The surface to be bound on the flagellar assembly protein FliH from Rhodopirellula poses a mixed chemical problem. A short helix and neighbouring strands offer small hydrophobic side chains and exposed backbone, with charges of both signs around them, so a binder has to cover the nonpolar parts while accommodating the polar ones.

The target sequence is MTMASILKHNAAPNAAPTSNADGTPVAPPDRSKFGPADFPPASRPGISTRVPADQVDQARSNAAGATGDVVGKQPGGVSGLAGFNLNDLAEKGREELRQAREQAAQLLAEAESQAAEMKQAAEARGYEEGVKKASQDIEQKITQLAEAKTKSQLQALQNASTKMHAQYDQWMQQYAEVLTETAIAATERMVRANLNEAPVPASLAEAGYADSPHQQHLLVRWASEALHSTRSAGRLVLAVHPDMLAELGQRFDELLASPDLPEQSCVIPDETLSVGEVVVRQEGGEIRAGLQSQLERLREEML

The starting design, a 68-residue minibinder that presents two helices, is MTESERWMLEVLREQLAALRRIIARYEARLARGEDPEDNRYKIRVHKNRAARTERMIAELLEKIRREQ

Computed backbone of the complex, before any changes:
Amino acid sequence: MTMASILKHNAAPNAAPTSNADGTPVAPPDRSKFGPADFPPASRPGISTRVPADQVDQARSNAAGATGDVVGKQPGGVSGLAGFNLNDLAEKGREELRQAREQAAQLLAEAESQAAEMKQAAEARGYEEGVKKASQDIEQKITQLAEAKTKSQLQALQNASTKMHAQYDQWMQQYAEVLTETAIAATERMVRANLNEAPVPASLAEAGYADSPHQQHLLVRWASEALHSTRSAGRLVLAVHPDMLAELGQRFDELLASPDLPEQSCVIPDETLSVGEVVVRQEGGEIRAGLQSQLERLREEML
Amino acid sequence: MTESERWMLEVLREQLAALRRIIARYEARLARGEDPEDNRYKIRVHKNRAARTERMIAELLEKIRREQ
């Protein structure tokens, strides 16, 4: 039990209410106890100094016998009983004072030792509590940073996924368009080669060429299909490129000689048409046939 | 003259004019020395059609004249 502990512990329980919401009729504890006039240690309430005045006076009476003036004059030349007694009392007084100073020094040394122990214990406890709190704070911070990073990474992943889906859709559409145009161009090139270089293939001529529908020039076939799909009572005019008229004119004449067609139908050249085009014209309108019409239909079907 | 005959006469005249332009084009290509056998053939085919068209026009005009 340290001197500081005695003085502070007895003075106040630390649980004194800071504020009484109950209308503070709980007067703050005895402020006179903390007031300047109420310091109990050495000047403890007269209670601890309530040693009866006689006892204090007795001590003073004994001390009076130990007053320096009396003791000093008597000790030096004591030849009687009183002189001897006075020297003996002065020596006892000095001895008691020396003992009191030694006891006080011991108490101070013990108090300092206890204060040092309490300081070390408080520092150790404070260090342990600080490390524990710091560890908890670090764990919380790590958790918060991890959650923030995870949220950021998930959002980045979602954004990347969205961009990938959009790019895939765009790429698929672009690829489909390129593939369609390539297929159309390849088809046109192959069909034009057939139209220009093989109106009457040499192999068919050598193999006993037959005038069968399977071996008709594509343009004649397309013209035939267009004429078949048309049921007009009026005159029909089949317009073709002049080069095709030179090559296939007799075939077109044969198509128009059919008894299913109006008698006044004829084939005419049209300079504005391409080699692969055929147009069936009537008084009220026209039907376009041939390669470009077929390619456009194919393009629409593929898209 | 009937409406049908008028339309036919317009078609035949337009056809004849087109054939003459086409023949002139092939003749110009032949004069430049382009593919002479092919151009001669094309000229012949279109001249034959032009002659047929001229006959058809003449026949139609004679028919219209009789209807007066």

All structures and outcomes here are computed predictions, not measurements.

The first variant is R21E/V45M/H46W/R49K. Binder R21 forms a salt bridge with target E271, V45 grazes L245 and A246, and H46 rests on A246 while hydrogen bonding to the P242 backbone. R49 lies over L245 and G249, bonds to the G249 backbone and pairs with D253. The predicted effect is severely detrimental, and no reliable pose emerges. Reversing a charge beside E271 and disturbing R49 are both plausible causes, but they cannot be separated here.

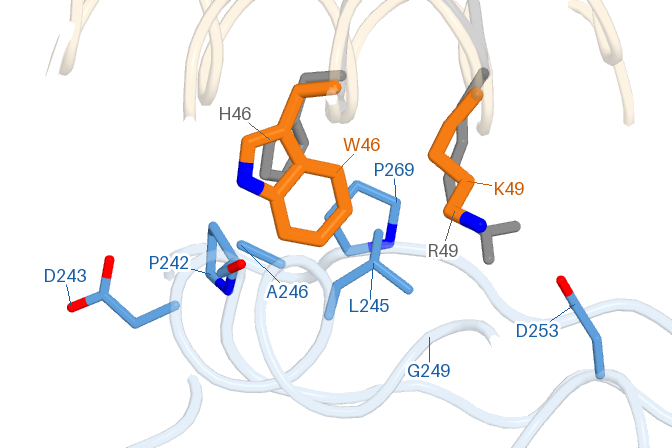
H46W and R49K laid onto the earlier pose near target P242, L245, A246, G249 and D253, with old side chains gray, new ones orange and target residues blue. Here and below, any dashes link polar atoms that lie close in one sampled model; the text counts only contacts that most of the models share.

L19A/H46Q replaces the binder leucine that sits on target P269 and the histidine beside P242 and A246. Modelled binding is far weaker than in the starting design, with no trustworthy placement. Both replacements probably take away surface that covers nonpolar target residues.

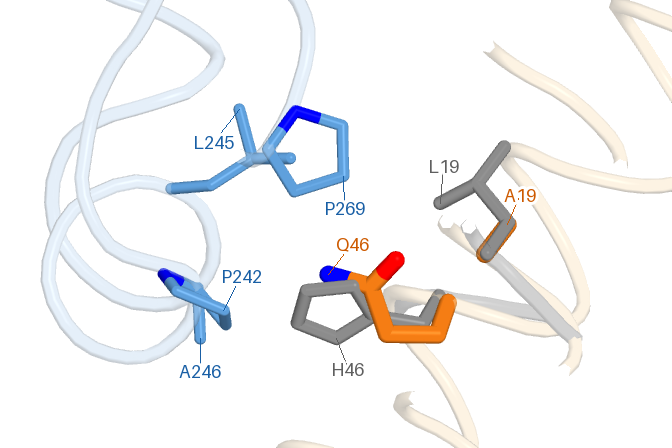
H46Q and L19A laid onto the earlier pose beside target P242, L245, A246 and P269.

Q15K/R21A/Y41I/R52Y changes a set of polar contacts. Binder Q15 bonds to the target's V267 backbone and touches I268, Y41 bonds to the A246 backbone, and R21 and R52 pair with E271 and D253. The interaction is predicted to be disfavoured, and the pose is uncertain. Losing arginines that face acids may contribute, though no single replacement can be blamed.

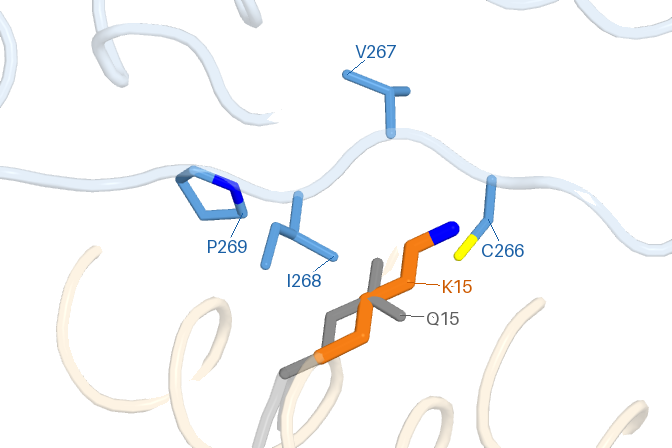
Q15K beside target C266, V267, I268 and P269.

In W7L/I22L/D38E/K42T, the binder's original W7 lies against target R235, V237 and E283, and I22 against P242, P269 and E271. K42 pairs with D243, while D38 has no lasting contact. Predicted affinity falls sharply, and the binder finds no dependable position. Leucine would cover much less than tryptophan, which is one possible cause among several.

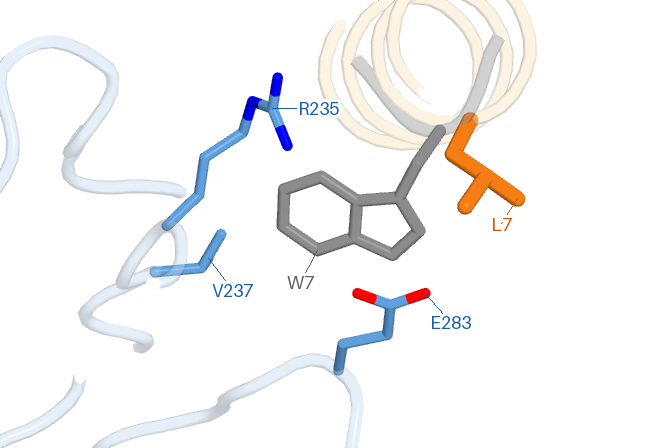
W7L laid onto the earlier pose near target R235, V237 and E283.

S4E/E5Q/A18E/H46F starts from a binder serine that hydrogen bonds to target R235, and the histidine on P242 and A246. E5 and A18 only brush R235 and P269, respectively. The variant is predicted to bind better and becomes the best design so far. E4 makes a salt bridge to R235 and bonds to its backbone, while F46 nestles against P242, L245 and A246. Q5 remains peripheral, and E18 meets P269 and the like-charged E271. Elsewhere, binder E59 gains a hydrogen bond to Q264, and R21 loses its salt bridge. The new charge pair and the phenyl ring on a nonpolar patch are likely contributors, although neither is isolated.

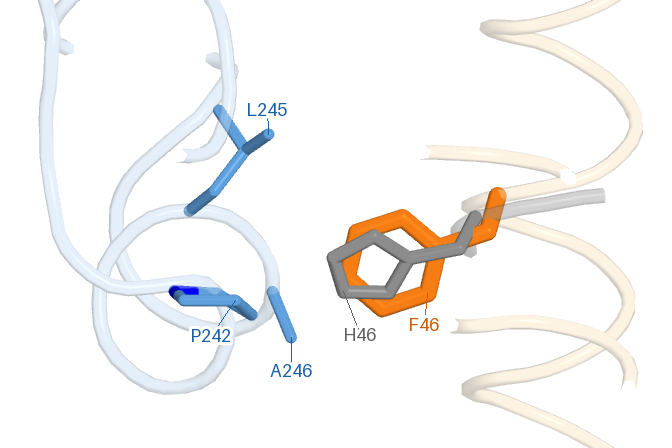
H46F against target P242, L245 and A246.

R49K alone now tests the binder arginine that spans target L245, G249 and D253. According to the prediction, it binds far worse than the best design so far, without a credible pose. Since lysine keeps the charge, the inference is that this site needs arginine's reach and flat guanidinium group to engage backbone and carboxylate together.

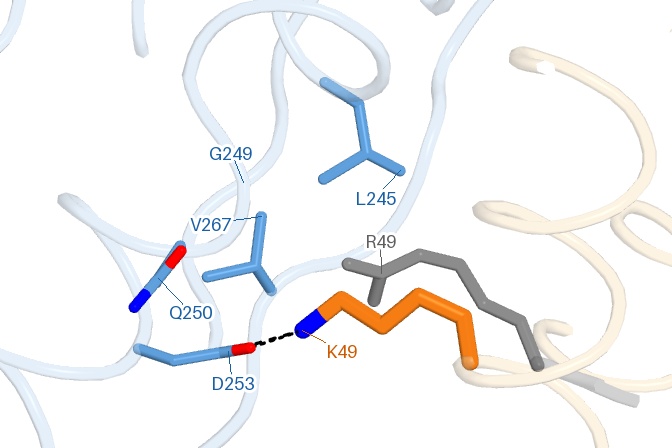
R49K among target L245, G249, Q250, D253 and V267.

R52E reverses the charge of the binder's other partner for target D253. The computed effect is detrimental. E52 holds no steady contact, and the distant E4 loses its salt bridge to R235. Putting an acid where a base faced D253 probably explains the decline.

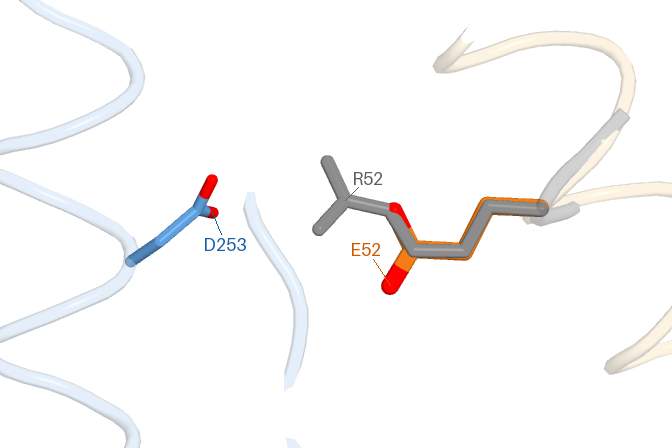
R52E near target D253.

Q15V/R25K alters the binder glutamine on target V267 and I268 and an arginine paired with E271. Modelled binding is about as strong as before, so neither replacement is kept. V15 still touches I268 but loses the backbone hydrogen bond, and K25 hardly reaches E271. Both polar contacts appear dispensable, unless opposing effects cancel.

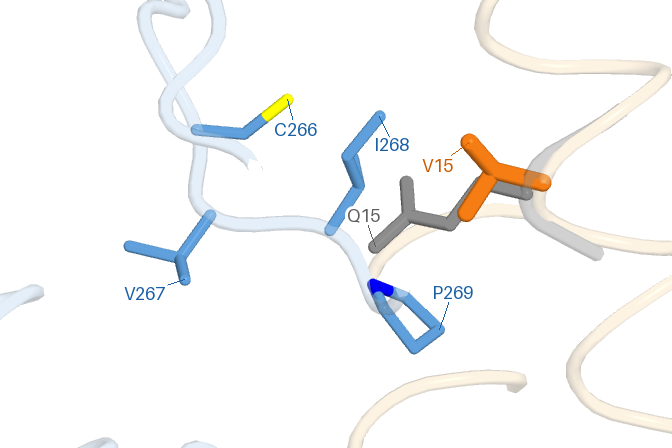
Q15V beside target C266, V267, I268 and P269.

E3N/W7F removes a binder acid close to target E283 and shrinks the tryptophan, which now covers V237, R281, Q282 and E283. The interaction is predicted to be strongly disfavoured, with no reliable pose. Relieving a repulsion should do little harm, so suspicion falls on the smaller ring. That fits the earlier variant with leucine here, though W7 is never replaced alone.

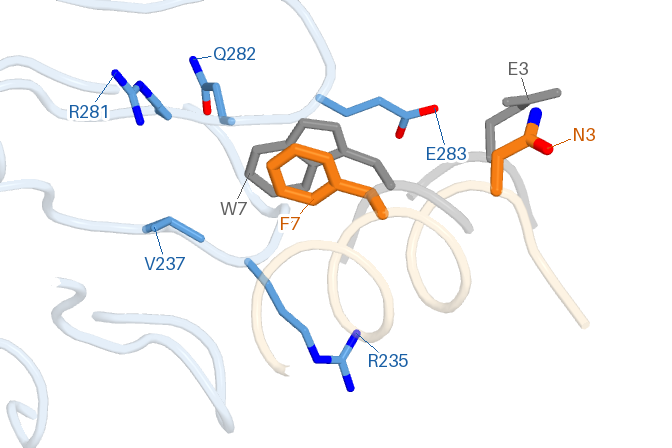
W7F and E3N near target R235, V237, R281, Q282 and E283.

E10R reverses the charge of a binder residue with no persistent target contact. Predicted affinity holds steady, and E10 stays. The arginine finds no partner either, which presumably explains the indifference.

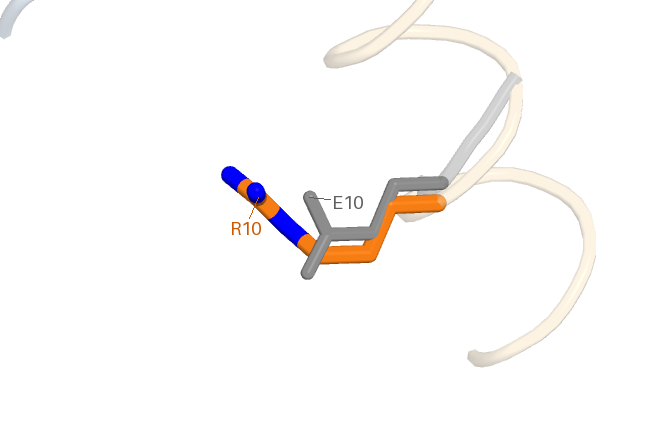
E10R, with no target residue close enough to be drawn.

E4Y replaces the binder glutamate that engages both the side chain and backbone of target R235. The variant is expected to bind much worse and is dropped. No convincing pose is found. Tyrosine cannot make the salt bridge, but neither can the original serine, which does give a pose, so the ring's bulk may be part of the trouble.

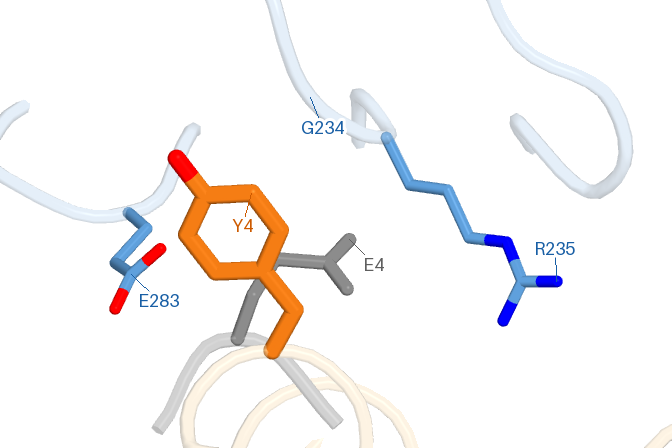
E4Y near target G234, R235 and E283.

L19H changes the binder leucine lying on target P269. It is predicted to bind better and is carried forward. H19 also rests on P269, and binder F46 now reaches that proline, while Q15 loses its backbone hydrogen bond. A flat ring may suit the proline's face, but the contacts do not clearly explain the gain.

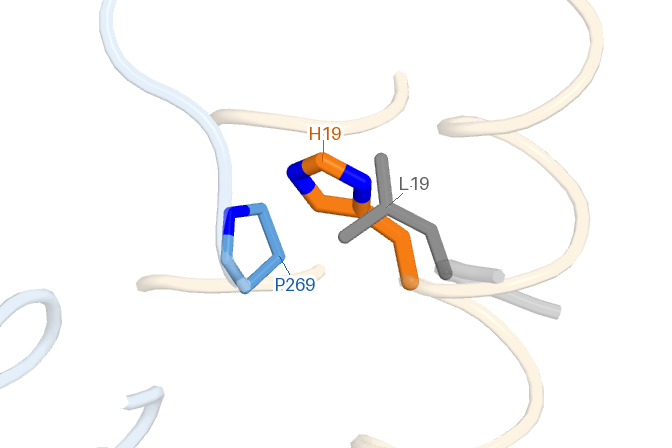
L19H against target P269.

Q15S/K63E shortens the binder glutamine, now touching just target I268, and replaces a lysine that sits near the like-charged R235. The computed effect is beneficial, making this the best design so far. S15 keeps the I268 contact, and E63 forms a salt bridge to R235. Turning repulsion into attraction is the likelier reason, though the serine may contribute.

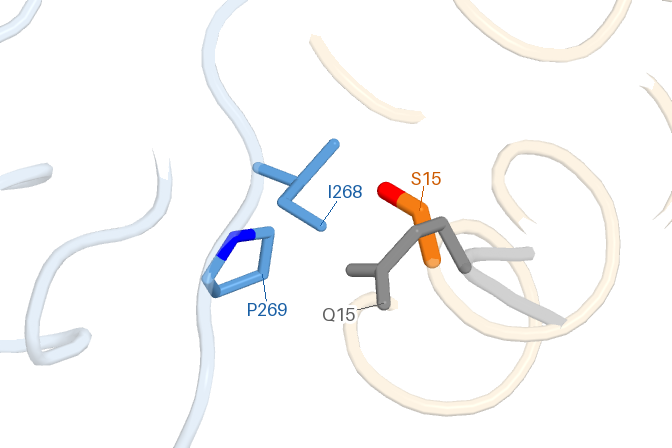
Q15S beside target I268 and P269.

E4S/S15N/I22M/E63K replaces both binder acids paired with target R235, the serine on I268 and the isoleucine on P242 and P269. Modelled binding is weaker, so none of these is retained. S4 offers R235 only a hydrogen bond, K63 brings back the like charge, and M22 trades P269 for E271. N15 bonds to the V267 backbone and binder K42 pairs with D243, but these apparently do not offset the losses, of which the R235 salt bridges seem the most important.

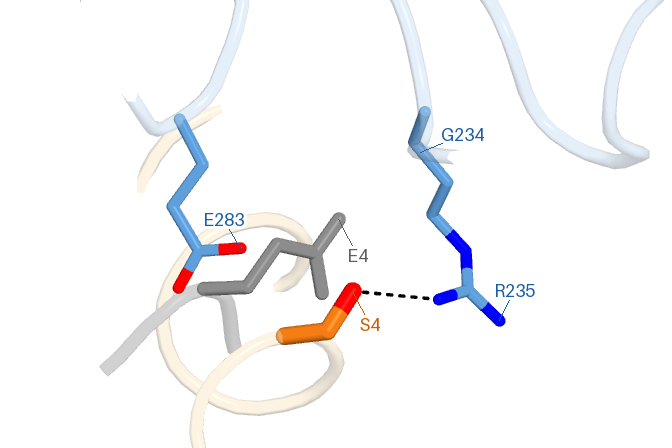
E4S near target G234, R235 and E283.

L12M changes a binder leucine that only skims target C266. Predicted binding is essentially unchanged, and L12 stays. M12 merely brushes Q264, suggesting that neither side chain buries enough to matter.

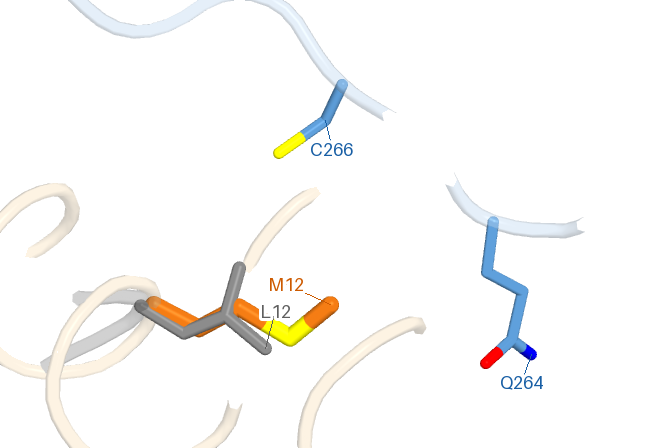
L12M near target Q264 and C266.

The best design overall carries S4E/E5Q/Q15S/A18E/L19H/H46F/K63E. It has a confidently modelled interface and is predicted to bind far better than the starting design.

Its sequence is MTEEQRWMLEVLRESLAEHRRIIARYEARLARGEDPEDNRYKIRVFKNRAARTERMIAELLEEIRREQ

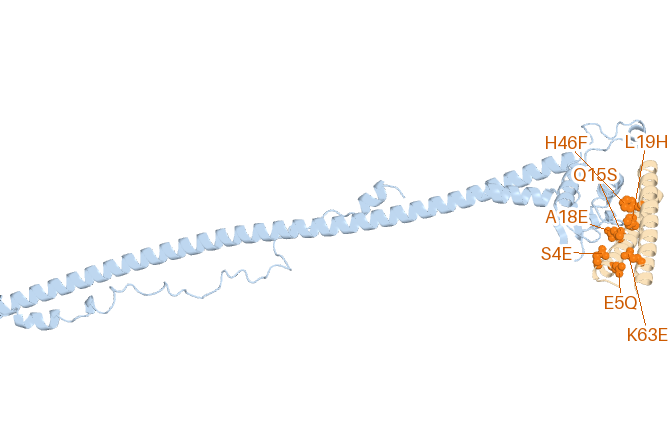
The final complex, with the target pale blue, the binder pale orange and side chains that differ from the start as orange spheres.

The predictions favour a binder that answers the charges around this site. Target D253 wants bases at binder positions 49 and 52, specifically arginine at 49, where it also reaches the G249 backbone. Target R235 is best met by acids at 4 and 63. Between these points the favoured design covers the surface with rings and nonpolar side chains: W7 across V237 and R281 to E283, F46 on P242, L245 and A246, H19 on P269, and I22 on both prolines. The evidence for 7, 22, 46 and 63 comes only from combined replacements. Positions 10, 12 and 15 look more tolerant, and the hydrogen bond to the V267 backbone seems optional. The predictions argue against lysine at 49, an acid at 52 and tyrosine at 4, and less directly against shrinking W7 or placing a positive charge beside R235.